What a nanobody needs to hold a YopX-like protein: a worked set of changes

The target is a YopX-like protein from unclassified Caudoviricetes, and its sequence, possibly one domain of the whole, is: MRQTEFRGWCDRDDEWRYGYYVTDGKVHEIMTHIEDCVMYASQVDIESIGQFTAVLDKDGTKIFEGDKVESYHFTDTKGKHHFINHIVTWSDKFNGWFMQGEYDTTGEDGSIQLWVYMRTNRHSAKVVGNIHQ
The starting binder, a nanobody numbered sequentially along the chain shown, is: QVQLVESGGGLVQPGGSLRLSCVDSRSFFILYSRNWYRQAPGKERELVAALHPFGVIDYADSVKGRFTISRDNAKNTVYLQMRDLKPEDTAVYYCNLRGLDPDEPSPWGQGTQVTVSS

Modelled complex:
Amino acid sequence: MRQTEFRGWCDRDDEWRYGYYVTDGKVHEIMTHIEDCVMYASQVDIESIGQFTAVLDKDGTKIFEGDKVESYHFTDTKGKHHFINHIVTWSDKFNGWFMQGEYDTTGEDGSIQLWVYMRTNRHSAKVVGNIHQ
Amino acid sequence: QVQLVESGGGLVQPGGSLRLSCVDSRSFFILYSRNWYRQAPGKERELVAALHPFGVIDYADSVKGRFTISRDNAKNTVYLQMRDLKPEDTAVYYCNLRGLDPDEPSPWGQGTQVTVSS
């Protein structure tokens, strides 16, 4: 079965909840499996809800929608290593996950499909935050 | 395997110009750095110009303002335009593709000789 997982920020407990997203259109909850047939529902902030991309970073951390991912960019002529950040976003236009660069010094968009990005960044890509923190 | 063919080297007088070319037998991947290195006799190979992913261009201080790196994606070709050449620019020049994984091996081509002498 394909892995499906969501997260949402629980304001009451000031922490993330992970599991299944359930909503009736007014209330938004993450249902977390805790043992056997027991599920725990946490009300979460709708703006914080993000989907697991089915991709892990270099340390085995799950990459979720809205995550900030840092990866190696290049080594300059003086031998200094440079890193770059992207935000993981869904593109309705291309029906897929994208790595959205903020701004490039040359003015390029910097966005690229997640699977293309991970072909060469698997060993350096690391979750360093998200758009809700 | 990636197969890189460097060309455009030669003998030139000080102040002269050359344009080096690097052709990959297959399409370049957009997330690779396109690098020009050089190695003078008895010296270590040094990075002199690079076109990095997302449009970042970097030059060694010794060539800044004199060398220009560029690419033509339709021809799978990277260029190094060298102007105002000096005797210290004499070296074998290599192009190289490097991905975003610093541990990934990056094979070298044969290079192209640039000699600057009066």
Every structure and every outcome below is a computed prediction; none of it was measured in an assay.

Take the starting design as the first template, meaning the best design so far, and make the changes H52R and V56I. Both residues sit in CDR2, the binder's second variable loop, and both pack against the target's F74. Does the H52R and V56I variant still hold onto the target as well as before?

No, it is predicted to hold on far less well, and the template stays as it is. The model finds no reliable placement for either new side chain. One possible reason is size: R52 is longer than histidine and I56 bulkier than valine, and both must fit beside the same F74.

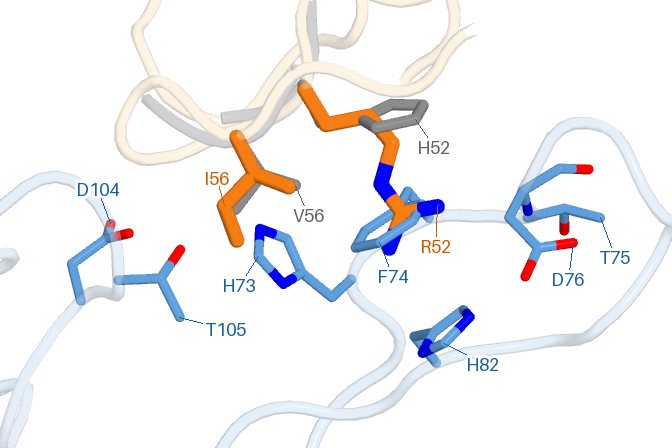
Close-up of H52R and V56I laid onto the earlier design's pose, with the old side chains gray, the new ones orange and target residues including H73, F74 and D104 blue. In every panel, a dashed line is a polar contact in that particular model; only those that persist from model to model count as bonds in the text.

Rate Y32N with P53H as a modification to the binder's binding. Y32, in CDR1, has no steady contact with the target. P53, in CDR2, packs against the target's H73 and also makes a hydrogen bond to it through its own backbone.

Harmful, most likely, and by a large margin, so the template is unchanged. Neither N32 nor H53 settles into a dependable position. H53 would put a second histidine beside the target's H73, which may suit that spot poorly, but the two changes are not separated.

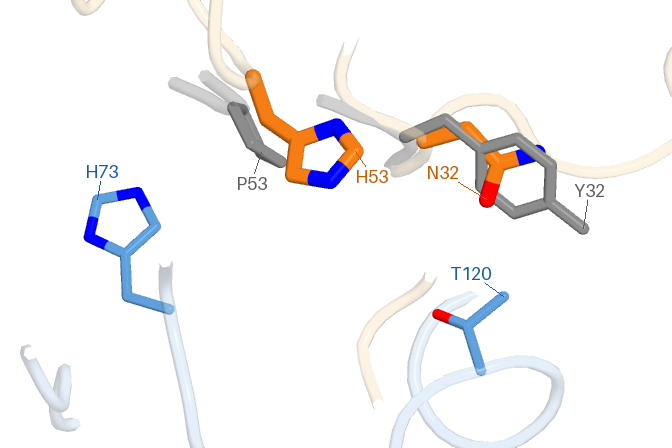
Close-up of Y32N and P53H laid onto the earlier design's pose, with the target's H73 and T120.

May one ask whether S33G together with L100I is bad news for the binding of the binder? S33 in CDR1 only grazes the target's F74. L100, in CDR3, packs against H73 and N121.

Yes, it is predicted to be bad news, and the template is kept. The modelled interface is no longer trustworthy at either position. Both changes are small, and the contacts alone do not explain the loss.

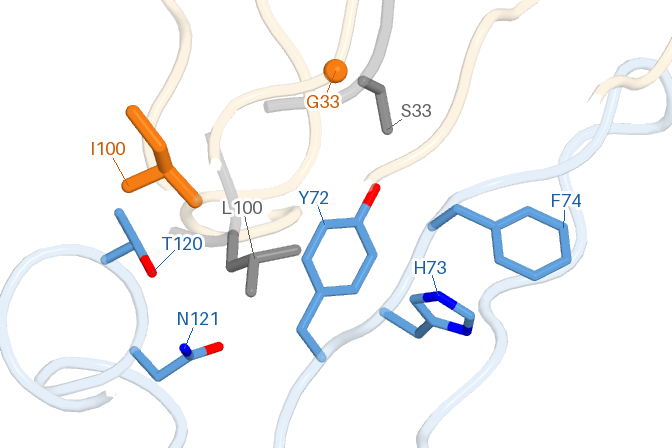
Close-up of S33G and L100I, with the target's Y72, H73, F74, T120 and N121.

With the same template, does the S33T and V56I variant hold onto the target as well as before? S33 has that light touch on F74, and V56 packs against the same residue.

No, the prediction is that it holds on far less well, and the template stands. No firm placement emerges for T33 or I56. Each new side chain is slightly larger than the old one, so crowding around F74 is a plausible reason, though which change matters more is unknown.

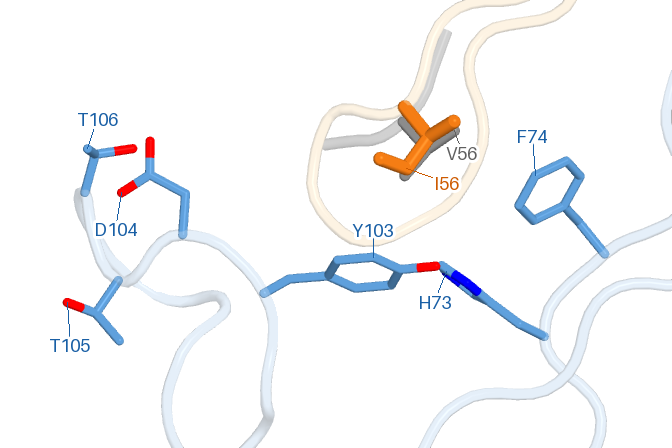
Close-up of V56I, with target residues including H73, F74, Y103 and D104.

How would you rate G55T with D58N? G55, in CDR2, has no steady contact. D58 packs against the target's D76 and T77, and its side chain hydrogen-bonds to the backbone of T77, despite lying close to D76, which carries the same negative charge.

Harmful, most likely, and strongly so; the template does not change. The model cannot place T55 or N58 with confidence. Removing a negative charge near D76 might have been expected to help, so the contacts leave this result unexplained.

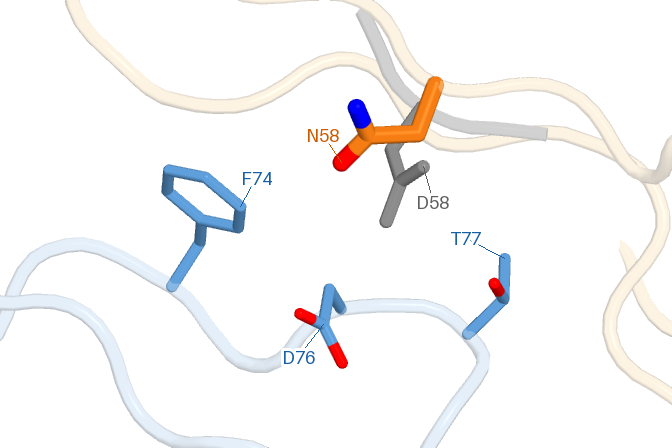
Close-up of D58N, with the target's F74, D76 and T77.

Would F29L with L100F be bad news for the binding? F29, in CDR1, barely reaches the target's R119, while L100 packs against H73 and N121.

It is predicted to be neither good news nor bad, so the template remains. L29 has no steady contact. F100 packs against T120 and H123 in place of L100's two partners, so one set of contacts may simply be paying for the other.

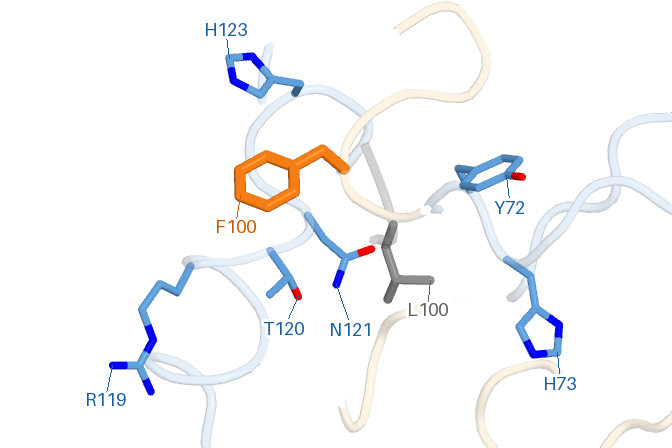
Close-up of L100F, with target residues including H73, T120, N121 and H123.

Does the P53T and D101W variant keep its hold on the target? P53 packs against H73 and bonds to it through the backbone. D101, in CDR3, packs against the target's H123.

No, it is expected to hold on less well, and the template carries on unchanged. Neither T53 nor W101 finds a settled position. At 101, a small acidic side chain beside a histidine gives way to a large uncharged one, which may be part of the cost.

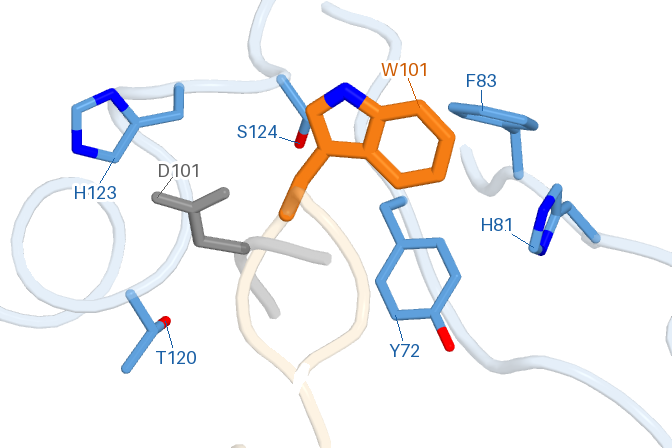
Close-up of D101W, with target residues including Y72, H81, F83 and H123.

Rate D58L with P102F. D58 packs against D76 and T77 and hydrogen-bonds to T77's backbone; P102, in CDR3, just grazes Y72.

Harmful, most likely, with a large predicted loss, and the template is retained. The positions of L58 and F102 are both uncertain. Leucine cannot make the side-chain hydrogen bond that D58 makes, but asparagine could and fared badly too, so that bond is at most part of the story.

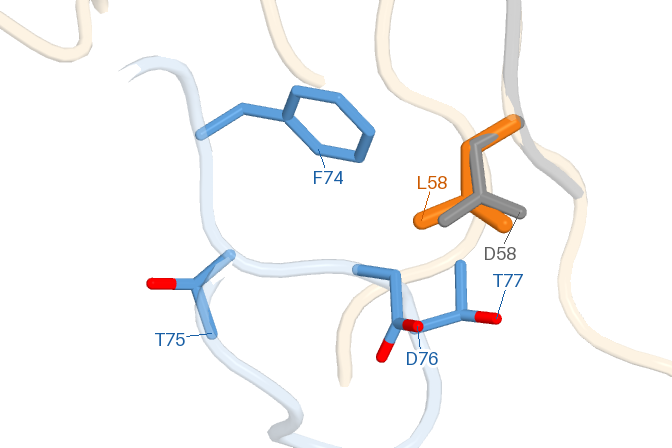
Close-up of D58L laid onto the earlier design's pose, with the target's F74, T75, D76 and T77.

I would like to ask, if you don't mind, whether F54S plus L100P is bad news. F54, in CDR2, packs against the target's H73, I84 and H86, and L100 against H73 and N121.

Yes, the prediction is bad news, and the template stays. S54 and P100 are both left without a credible placement. Serine is too small and polar to replace an aromatic ring against I84, a likely contributor, although P100 could also be to blame.

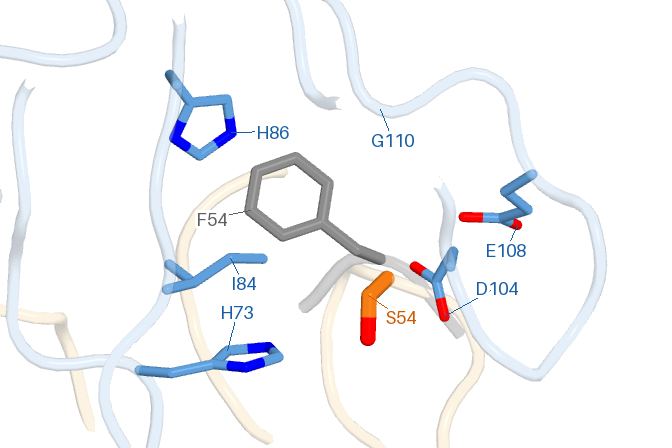
Close-up of F54S laid onto the earlier design's pose, with target residues including H73, I84, H86 and E108.

Does the F29N and L100F variant hold on as well as before? F29 only skims R119, and L100 packs against H73 and N121.

Yes, just as well, by prediction, but no better, so the template is not replaced. N29 lightly meets T120. F100 packs against Y72 and N121, and its backbone hydrogen-bonds to S124. These gains probably do little more than offset the lost packing on H73.

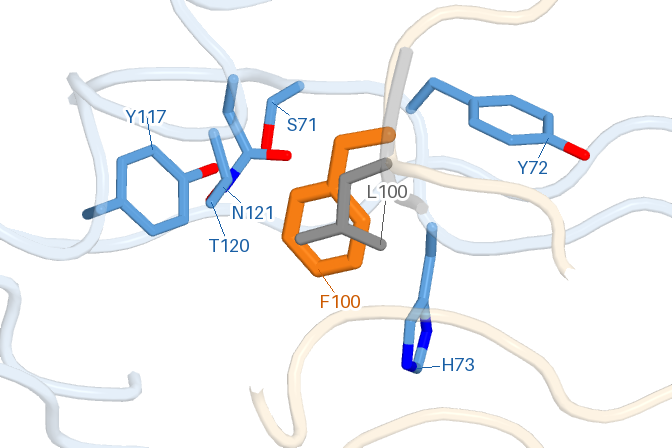
Close-up of L100F, with target residues including Y72, H73, N121 and T120.

What rating does P53Q with F54W deserve? P53 has its packing and backbone bond at H73, and F54 packs against H73, I84 and H86.

Harmful, most likely, and severely; the template holds. The model commits to no position for Q53 or W54. Tryptophan is aromatic like phenylalanine but larger, so it may not fit the same space, though Q53 shares the suspicion.

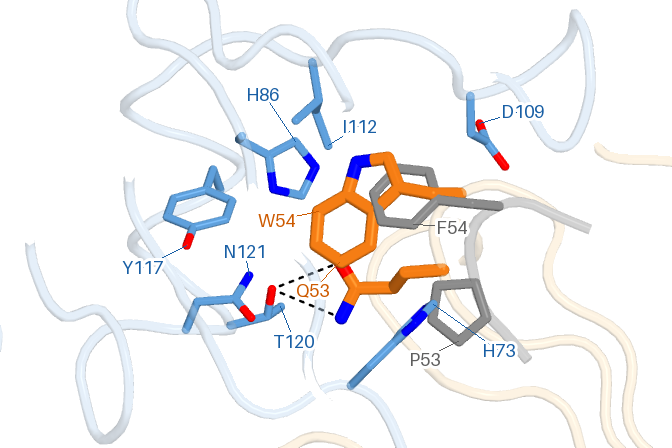
Close-up of P53Q and F54W, with target residues including H73, H86, D109 and I112.

Is F28H with H52A bad news for the binder? F28, in CDR1, has no steady contact, and H52 packs against F74.

No, it is predicted to be good news, and this variant becomes the new template. H28 still touches nothing steadily, while A52 packs against both H73 and F74. D58 gains a hydrogen bond to T77 but loses its packing there, P102 packs against H81, and F54 and L100 let go of H73. A smaller residue at 52 may let the loop sit closer, though the pair was not tested apart.

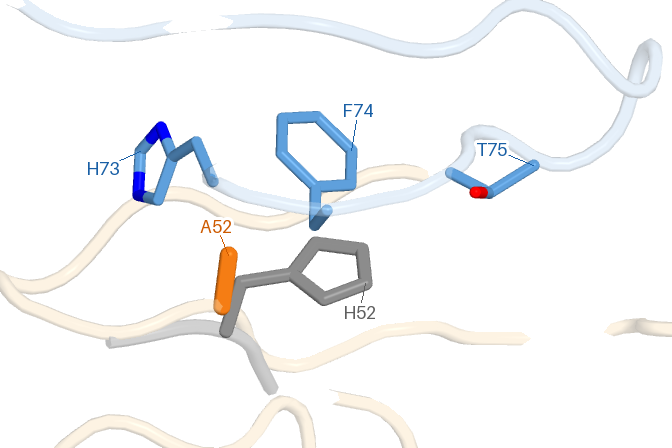
Close-up of H52A, with the target's H73, F74 and T75.

On this new template, does the L100F and P102N variant hold onto the target as well as before? L100 now has no steady contact, while P102 packs against Y72 and H81.

Yes, and even better, according to the prediction, so both changes are carried forward. F100 packs against Y72 and S124, while N102 has no steady contact. An aromatic ring beside Y72 probably makes better use of this spot than the idle leucine did, but P102N may also contribute.

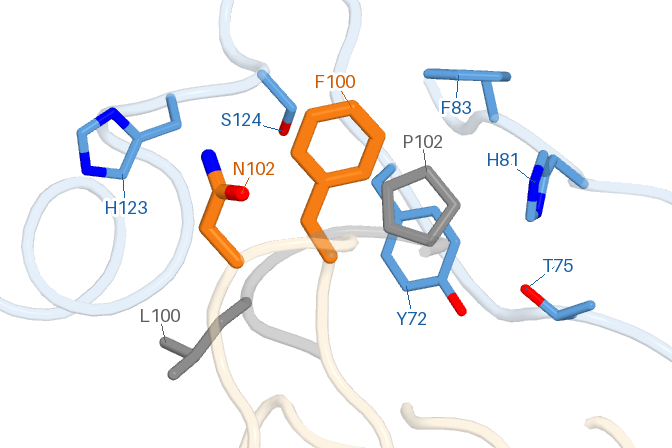
Close-up of L100F and P102N, with target residues including Y72, H81, F83 and S124.

Rate P53L with Y59F as a modification to this template. P53 packs against H73 and bonds to it through its backbone. Y59, also in CDR2, makes a backbone hydrogen bond to T77.

Harmful, most likely, and by a wide margin; the template is unchanged. Neither L53 nor F59 is placed with any certainty. Phenylalanine could still make Y59's backbone bond, so the known contacts do not explain the loss.

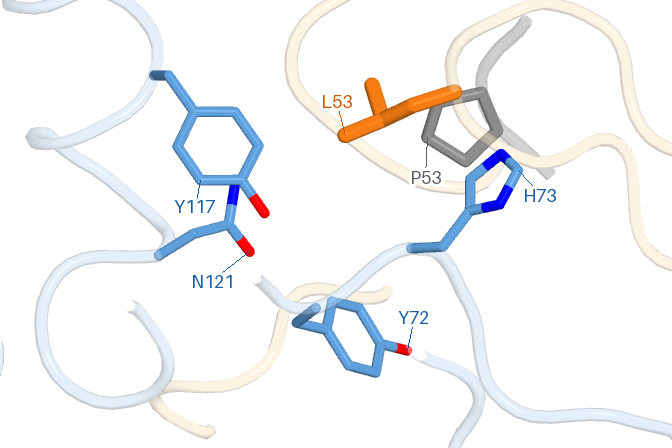
Close-up of P53L, with the target's Y72, H73, Y117 and N121.

Might P53L with F54Y be bad news for the binding? P53 is as just described, and F54 in this template packs against I84 and H86.

No, the prediction is good news, and this variant becomes the template. L53 keeps the backbone bond to H73 and packs against D109 and I112. Y54 keeps I84 and H86, adds packing on Y103 and D109, and gains a hydrogen bond to H86 and a backbone one to D109. Elsewhere L31 packs against V116, S33 against F74, and R71 forms a salt bridge with E108. The likely reason is that tyrosine keeps the ring and adds a polar hydroxyl, while leucine offers more greasy surface to I112.

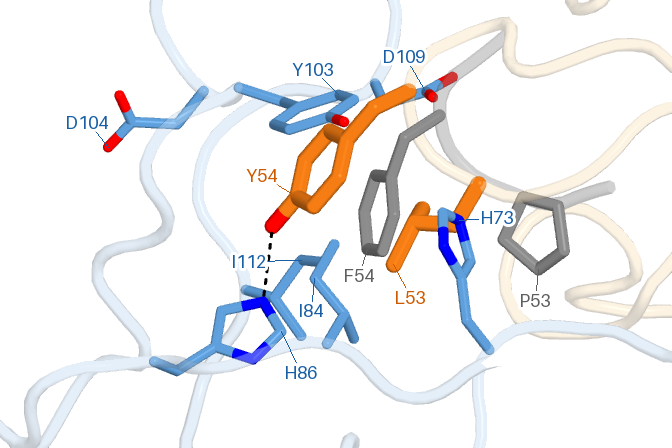
Close-up of P53L and F54Y, with target residues including I84, H86, Y103, D109 and I112.

Does the L53P and G99P variant still hold on as well? L53 bonds to H73 through its backbone and packs against D109 and I112; G99, in CDR3, barely meets Y72.

No, it is predicted to hold on less well, so L53 and G99 stay. P53 keeps the backbone bond but packs on H73 instead of D109 and I112, and P99 still barely meets Y72. S33's packing on F74, Y54's backbone bond to D109 and R71's salt bridge with E108 also disappear. Losing leucine's reach to I112 is a likely cause, though G99P is not ruled out.

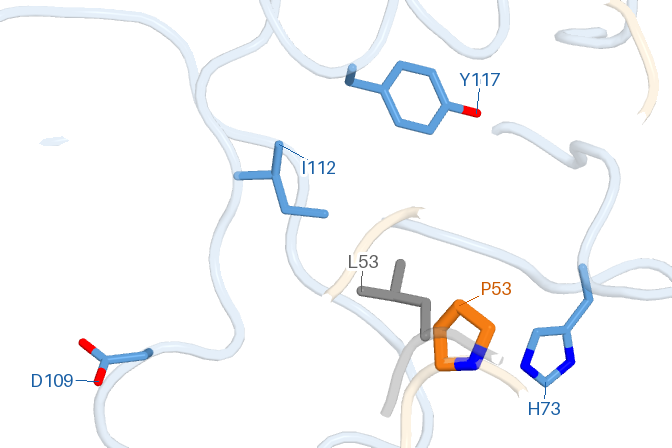
Close-up of L53P, with the target's H73, D109, I112 and Y117.

The overall best design is therefore the one carrying F28H, H52A, P53L, F54Y, L100F and P102N, predicted to bind far better than the start, with moderate confidence in its interface: QVQLVESGGGLVQPGGSLRLSCVDSRSHFILYSRNWYRQAPGKERELVAALALYGVIDYADSVKGRFTISRDNAKNTVYLQMRDLKPEDTAVYYCNLRGFDNDEPSPWGQGTQVTVSS

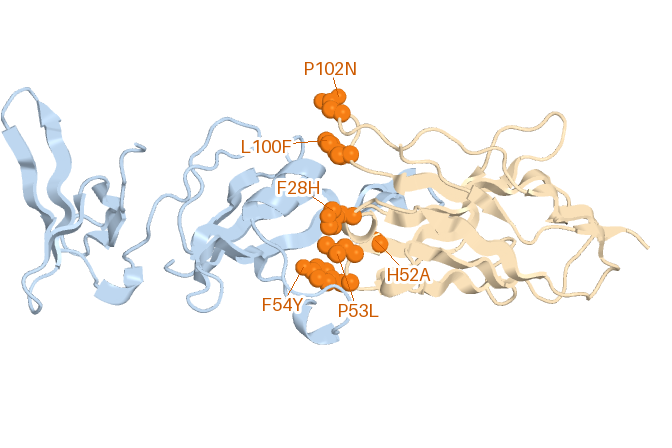
The whole final complex, with the target pale blue, the binder pale orange and the side chains that differ from the start shown as orange spheres.

What the predictions favor is a binder that leads with CDR2. Position 52 wants something small beside H73 and F74: alanine does well in its pair, arginine badly in its own. Position 53 favors leucine, which reaches D109 and I112, but only in the right company, since it fails alongside Y59F. Position 54 wants a ring of moderate size with a polar tip, to meet I84, H86, Y103 and D109; serine and tryptophan both fare poorly in their pairs. V56, D58 and Y59 are best left alone, as every pair that alters them loses heavily, even where the contacts do not say why. In CDR3, position 100 accepts phenylalanine, which is neutral in two pairs and part of a gain in a third, whereas isoleucine and proline appear only in losing pairs. At the edges, R71 can pair with the acidic E108 and D109, and D61 with K78, so those charges are worth keeping. Avoid added bulk near F74, and treat each lesson as provisional, because every trial changes two residues at once.